# Reading a Nanobody Interface on TusA

A cysteine sits beside a proline in a loop of the target, the tRNA 2-thiouridine synthesizing protein TusA from Alphaproteobacteria. Helices bearing hydrophobic and charged side chains complete the site.

Target sequence: MADSDTLLDLRGLKCPLPALKTRKALSRVAAGTVIRVECTDPMAAIDIPHLIGDTGDHIEEQSREGDLLVFRIRKA

Starting nanobody (VHH): QLQLVESGGGLVQAGGSMRLSCAASGTDFSYYAGWHRQAPGKQRELVAKILFGRPSYDDSVKGRFTISRDNTKNTVYLQMNSLKVEDTAVYYCAAYAEFDDLFLYWGQGTQVTVSS

The predicted pose of the binder on its target:
């Protein structure tokens, strides 16, 4: 995790909670902030990109480490 | 508090159609509502959801079921077409309350029985 990223740890949470909590976190940060979202529900790979497409923020990185899904999302 | 009441279930012939309704009271739906079903001896499974206005479906019902939301009636629907015997189950509505993602609320369920 880059030292400037804000961690949002959503491991163990199931649909729809990773997307709902990501939306809430993005509403609370200033433009340019990077949130690192970590989750384990495979549905997050569908739900989070859909959310970000609607909010106009940017997924700068998306990766998988075993069952762990990681999104780096920049607030626009 | 959000209260959910399902309706519209009953007996239907295979190949038929049925629409389920899930009416919310106490507060409005948040960004998420889903329909689950539980057949006898099986685990409850998600069959359709609407999240941030986008529907998605389990593969077993894709093309046959449609979830929709009517904000003027604070109601979520499940239109079920081309029903099969294997769709027989108790159908439950689940949702989060508006402005709150702490508790998933469930209705009491409505029985759908598909006869051959």
């Amino acid at each position: 995790m880059a030292d400037s990223d804000t961690l949002l740890d959503l491991r163990g949470l199931k649909c729809p909670l990773p997307a709902l909590k990501t939306r809430k976190a993005l509403s609370r940060v200033a433009a340019g902030t990077v949130i690192r979202v970590e989750c384990t529900d495979p549905m997050a790979a569908i739900d989070i990109p859909h959310l970000i497409g609607d909010t106009g923020d940017h997924i700068e990185e998306q990766s998988r480490e075993g069952d762990l899904l990681v999104f780096r999302i920049r607030k626009a | 508090q959000l209260q959910l009441v399902e309706s519209g279930g009953g007996l239907v012939q295979a190949g038929g159609s049925m629409r389920l309704s899930c009416a919310a009271s106490g507060t409005d739906f948040s960004y998420y509502a889903g329909w689950h079903r539980q057949a006898p001896g099986k685990q409850r499974e998600l069959v359709a959801k609407i999240l941030f206005g986008r529907p998605s479906y389990d593969d077993s019902v894709k093309g046959r079921f449609t979830i929709s939301r009517d904000n003027t009636k604070n109601t979520v629907y499940l239109q079920m077409n081309s029903l099969k015997v294997e769709d027989t189950a108790v159908y439950y509505c689940a949702a989060y309350a508006e402005f709150d993602d702490l508790f998933l609320y469930w209705g009491q369920g409505t029985q759908v029985t598909v006869s051959s």

Every structure and binding outcome here is computed, not measured. Numbering runs sequentially along each chain, following no antibody scheme. All mutations are in the binder, and each variant is built on the running best, initially the starting design.

## 1. Y32W and F52W

Problem: Y32 in CDR1 rests on target P16, while F52 in CDR2 covers target A19, L20, R23 and L51. True or false: with Y32W and F52W, predicted binding falls below the running best.

Solution: True, and by a wide margin. No reliable pose emerges. Two bulky indoles may crowd the site.

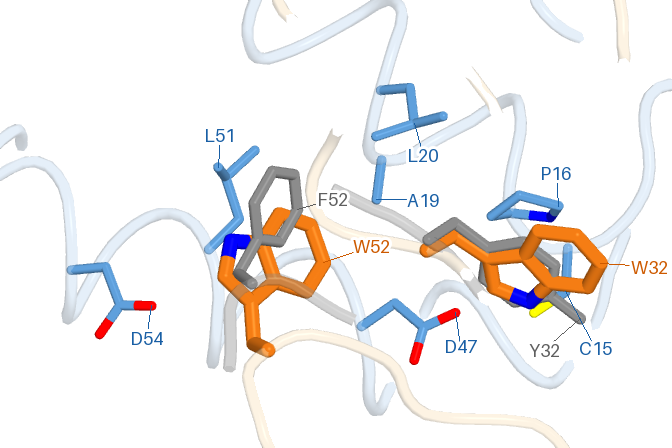
F52W and Y32W near target P16, A19 and L20, with old side chains gray, new ones orange and target residues blue. Dashes in these pictures mark polar contacts in a single prediction; some don't hold up in repeat predictions, and the text doesn't count them.

## 2. F52R and Y96R

Problem: F52 and CDR3's Y96 both touch target L20, and Y96 also meets target P16 and L17. Good or bad for predicted binding: F52R with Y96R?

Solution: Very bad, with no dependable placement. Arginines probably suit this hydrophobic patch poorly, especially beside target K21, R23 and K24.

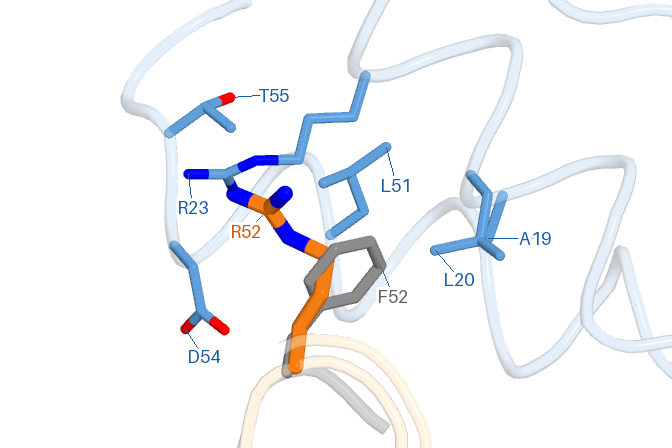
F52R overlaid on the earlier pose, near target A19, L20, R23 and L51.

## 3. F52W and R54N

Problem: F52 spans target L20 and L51, while CDR2's R54 touches target H50 and forms a salt bridge with target D54. Were the binder to carry F52W and R54N, how would it fare?

Solution: Likely far worse than the running best. The pose is uncertain, but neutral asparagine cannot keep a salt bridge, and tryptophan may be too large.

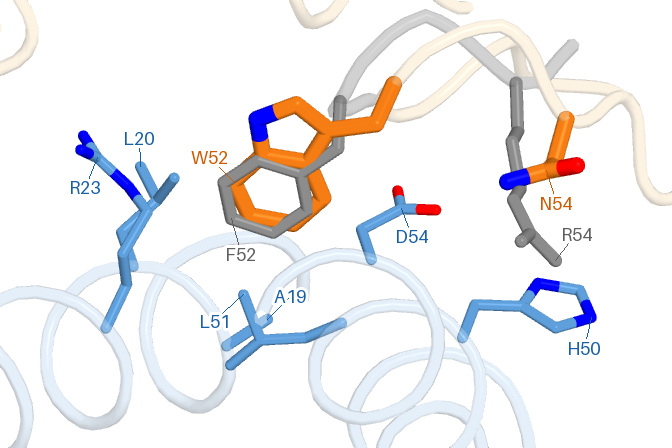
F52W and R54N near target L20, R23, H50 and D54.

## 4. E98S and F103K

Problem: Neither E98 nor F103 in CDR3 contacts the target steadily. Is it correct that the E98S, F103K variant is predicted to outperform the running best?

Solution: Incorrect; it is predicted to underperform. Neither new residue makes steady contact, although binder F99 now reaches target R23. The contacts do not explain the decline.

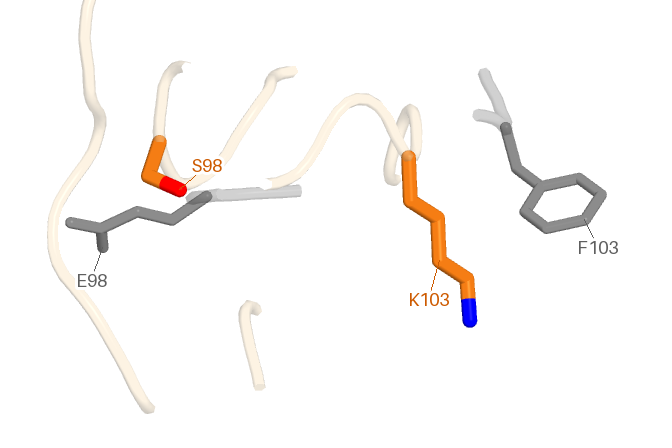
E98S and F103K, with no target residue near enough to draw.

## 5. Y32Q and D101G

Problem: Y32 touches target P16. D101 in CDR3 touches target L20 and forms salt bridges with target K21 and K24. True or false: with Y32Q and D101G, the binder is no longer expected to match the running best.

Solution: True; predicted binding is much weaker, and the pose is unresolved. Losing both a ring against proline and an acid beside lysines plausibly hurts.

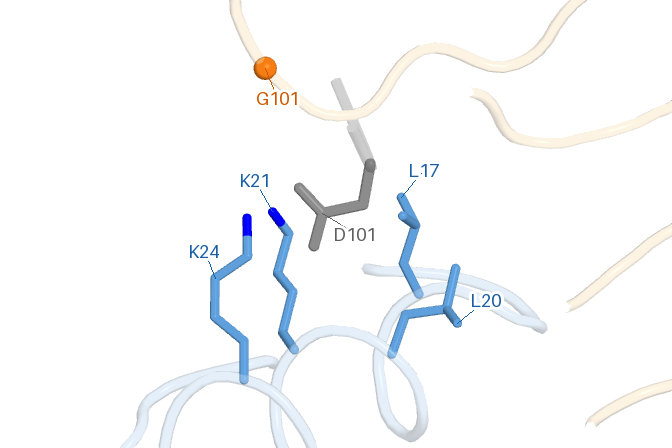
D101G overlaid on the earlier pose, near target L20, K21 and K24.

## 6. Y31F and D101G

Problem: Y31 in CDR1 lies against target R23 and hydrogen-bonds to it, while D101 pairs with target K21 and K24. Good or bad for predicted binding: Y31F with D101G?

Solution: Bad. The new contacts cannot be trusted, but the missing hydroxyl and carboxylate likely deprive the target's basic residues of partners.

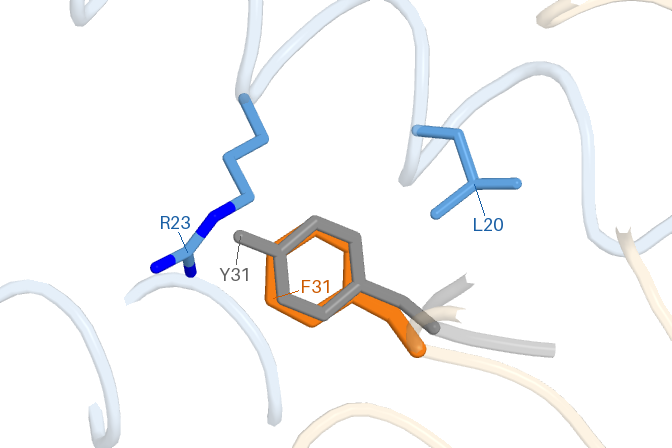
Y31F beside target L20 and R23.

## 7. K49R and F52S

Problem: K49 in CDR2 touches target C15 and forms a salt bridge with target D47, while F52 covers target A19 and L20. How would a binder carrying K49R and F52S fare?

Solution: Likely worse than the running best, with no settled pose. Arginine keeps the charge whereas serine gives up the ring, which makes F52S the likelier, though unproven, cause.

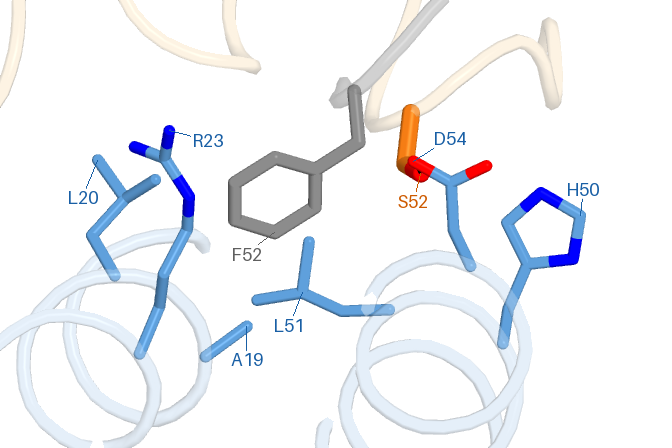
F52S among target A19, L20, R23 and L51.

## 8. Y32I and F52R

Problem: Y32 meets target P16, and F52's partners include target L20 and R23. Is it correct that Y32I with F52R beats the running best in predicted binding?

Solution: Incorrect; it is predicted to fall far short, and its placement is doubtful. Two aromatic faces disappear, and target R23 may repel the new arginine.

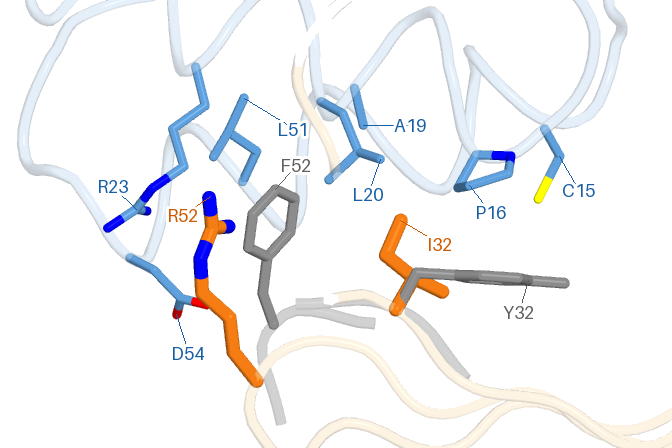
Y32I and F52R overlaid on the earlier pose, near target P16, L20 and R23.

## 9. Y32W and Y96L

Problem: Y32 and Y96 share target P16, with Y96 extending to target L17 and L20. True or false: with Y32W and Y96L, the binder is predicted to bind less well than the running best.

Solution: True, far less well, and no clear pose forms. Enlarging one residue while shrinking the other may spoil the fit around the proline.

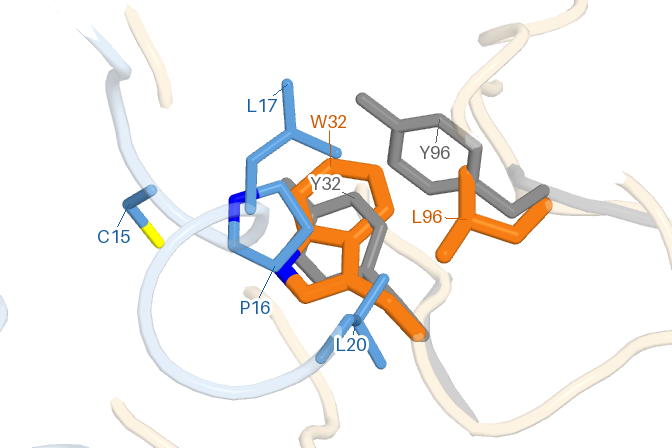
Y32W and Y96L overlaid on the earlier pose, near target P16, L17 and L20.

## 10. L51I and F52Y

Problem: Binder L51 in CDR2 touches target P16 and D47, and neighboring F52 lies on target A19, L20, R23 and L51. Good or bad for predicted binding: L51I with F52Y?

Solution: Very bad, leaving no trustworthy pose. A shifted branch and an added hydroxyl are modest changes, suggesting that at least one position needs a precise fit.

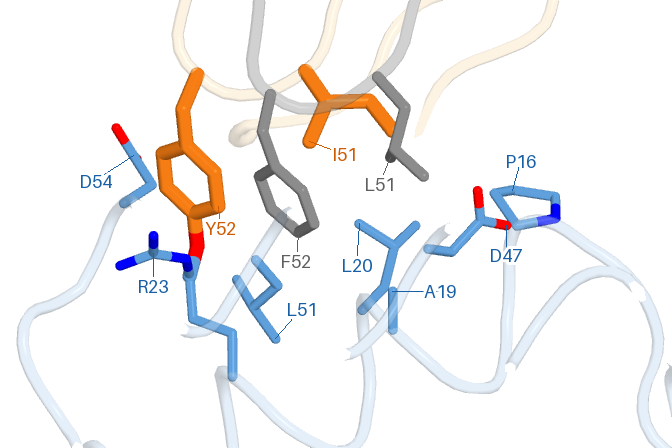
L51I and F52Y near target P16, A19, L20 and D47.

## 11. Y32R and D101G

Problem: Y32 rests on target P16, and D101 bridges target K21 and K24. Were the binder to carry Y32R and D101G, how would it fare?

Solution: Likely far worse than the running best, with contacts undetermined. Both mutations make the binder more positive, probably a liability facing a basic helix.

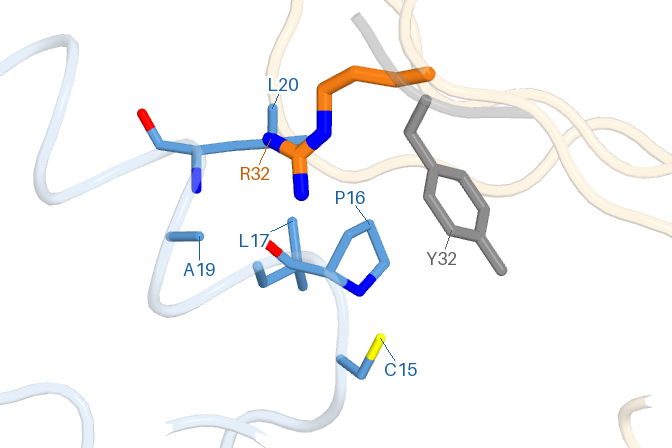
Y32R overlaid on the earlier pose, near target C15, P16 and L20.

## 12. L51K and Y96W

Problem: Binder L51 contacts target P16 and D47, while Y96 contacts target P16, L17 and L20. Is it correct to expect L51K with Y96W to outperform the running best?

Solution: Incorrect; predicted binding is far poorer, without a credible pose. Lysine could in principle pair with target D47, but burying its charge or accommodating tryptophan may cost more.

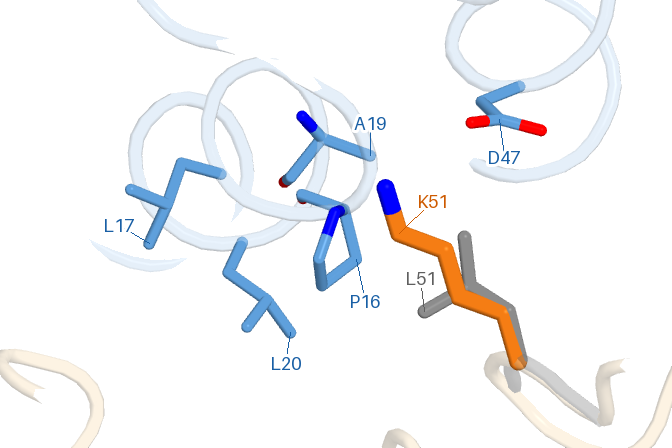
L51K overlaid on the earlier pose, near target P16 and D47.

## 13. Y31A and Y32V

Problem: Y31 engages target R23, and Y32 engages target P16. True or false: with Y31A and Y32V, predicted binding drops below the running best.

Solution: True, it drops, and the pose is uncertain. The shorter side chains probably cannot replace the tyrosines' packing, and alanine has no hydroxyl to offer.

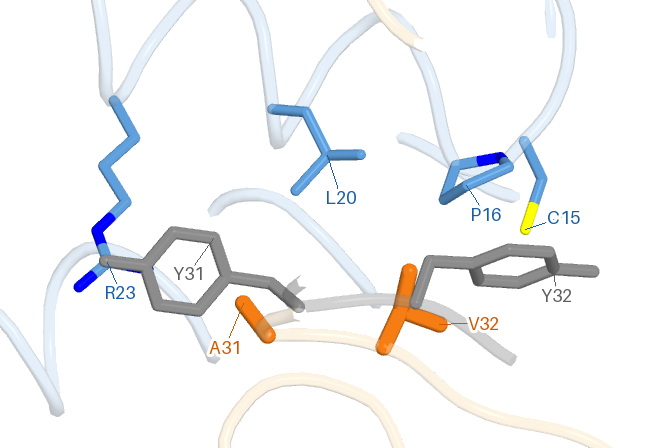
Y31A and Y32V near target P16, L20 and R23.

## 14. Y96D and L102D

Problem: Y96 covers target P16, L17 and L20, while CDR3's L102 has no steady partner. Good or bad for predicted binding: Y96D with L102D?

Solution: Good, and both mutations enter the running best. D96 retains only the contact with target L20. D102 lies against target L20, K21 and K24, forming salt bridges with both lysines, and binder D101 gains one with target R23. Charge matching along this helix likely outweighs the lost ring, though neither mutation is tested alone.

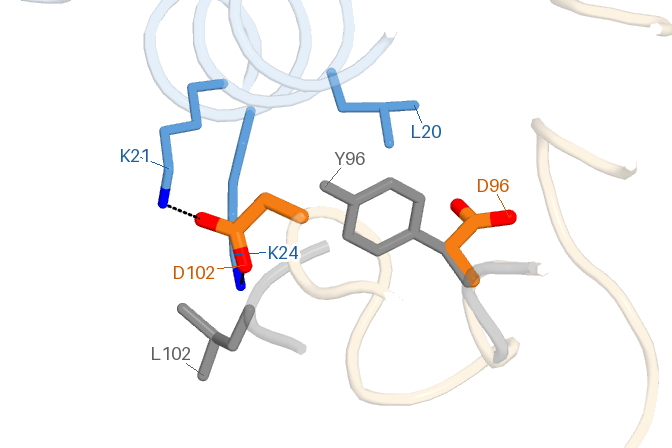
Y96D and L102D near target L20, K21 and K24.

## 15. D96L and F103Y

Problem: D96 touches target L20, and F103 only grazes target L17. How would a binder carrying D96L and F103Y fare?

Solution: Likely worse, so the running best stands. L96 still meets target L20, and Y103 makes no steady contact. Binder L46 picks up target C15 and M43, but Y31 loses its packing against target L20 and R23, and D101 loses its bridge to that arginine. A looser hold on the basic helix may be responsible.

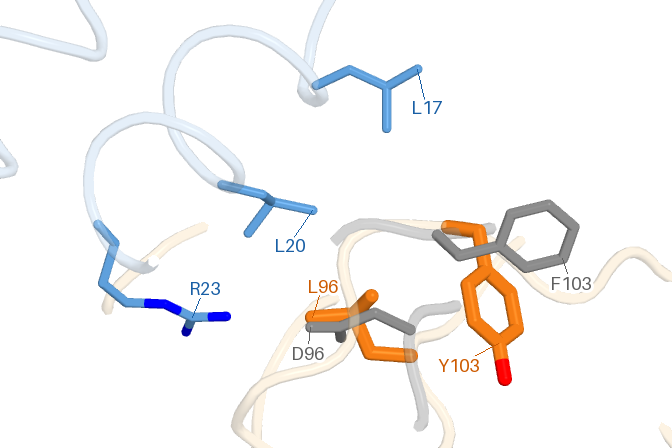
D96L and F103Y near target L17, L20 and R23.

## 16. R54Y and S56T

Problem: Binder R54 lies on target H50, hydrogen-bonds to its backbone and forms a salt bridge with target D54. S56 in CDR2 has no steady contact. Is it correct that R54Y with S56T is predicted to outperform the running best?

Solution: Correct; predicted binding improves, and both mutations are kept. Y54 rests on target H50 without either polar link, and T56 brushes target M43, I46 and H50. Binder K49 gains target M43 and F52 gains target D54, while D102 loses packing against target L20 and K21. A ring against histidine may help seat CDR2, but the two mutations' effects cannot be separated.

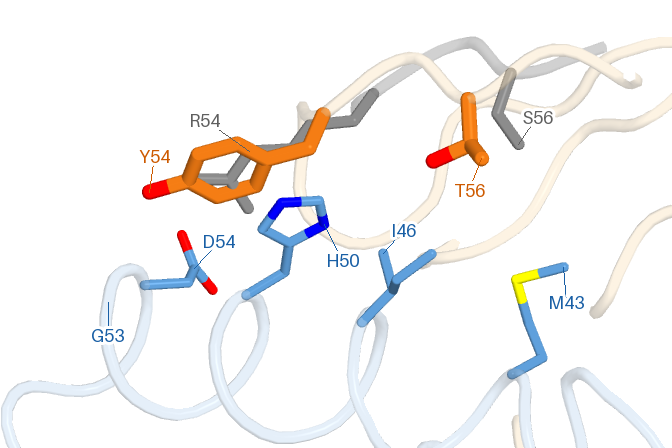
R54Y and S56T near target M43, I46, H50 and D54.

## What the target wants

The overall best carries R54Y, S56T, Y96D and L102D. It is predicted to bind far better than the start, and its interface is modelled with moderate confidence.

Final sequence: QLQLVESGGGLVQAGGSMRLSCAASGTDFSYYAGWHRQAPGKQRELVAKILFGYPTYDDSVKGRFTISRDNTKNTVYLQMNSLKVEDTAVYYCAADAEFDDDFLYWGQGTQVTVSS

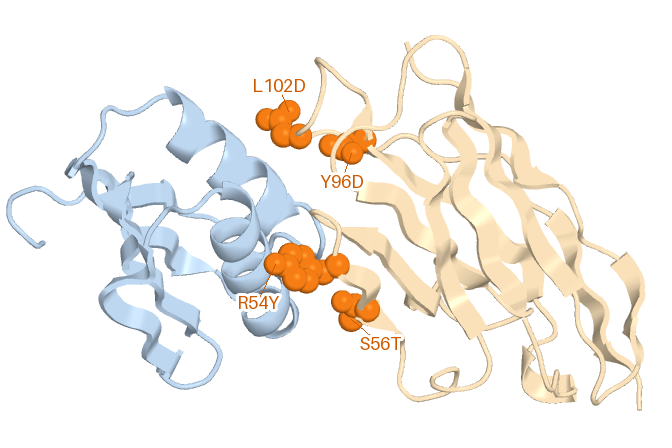
The final complex, with the target pale blue, the binder pale orange and mutated side chains as orange spheres.

The predictions favor a hydrophobic center with charge-matched edges. Binder Y32, L51 and L104 gather on target P16, while F52 spans target A19, L20, R23, H50, L51 and D54. Along the basic helix, acids are favored: binder D96 touches target L20, D101 pairs with target R23, and D102 pairs with target K21 and K24. Binder Y31 adds a hydrogen bond to target R23. Across the site, binder K49 pairs with target D47, and Y54, accompanied by T56, lies on target H50.

The predictions discourage adding positive charge near the basic helix, removing its acidic partners, or replacing binder Y31, Y32, L51 or F52, even with similar residues. Because all mutations come in pairs, these preferences for individual positions remain inferences.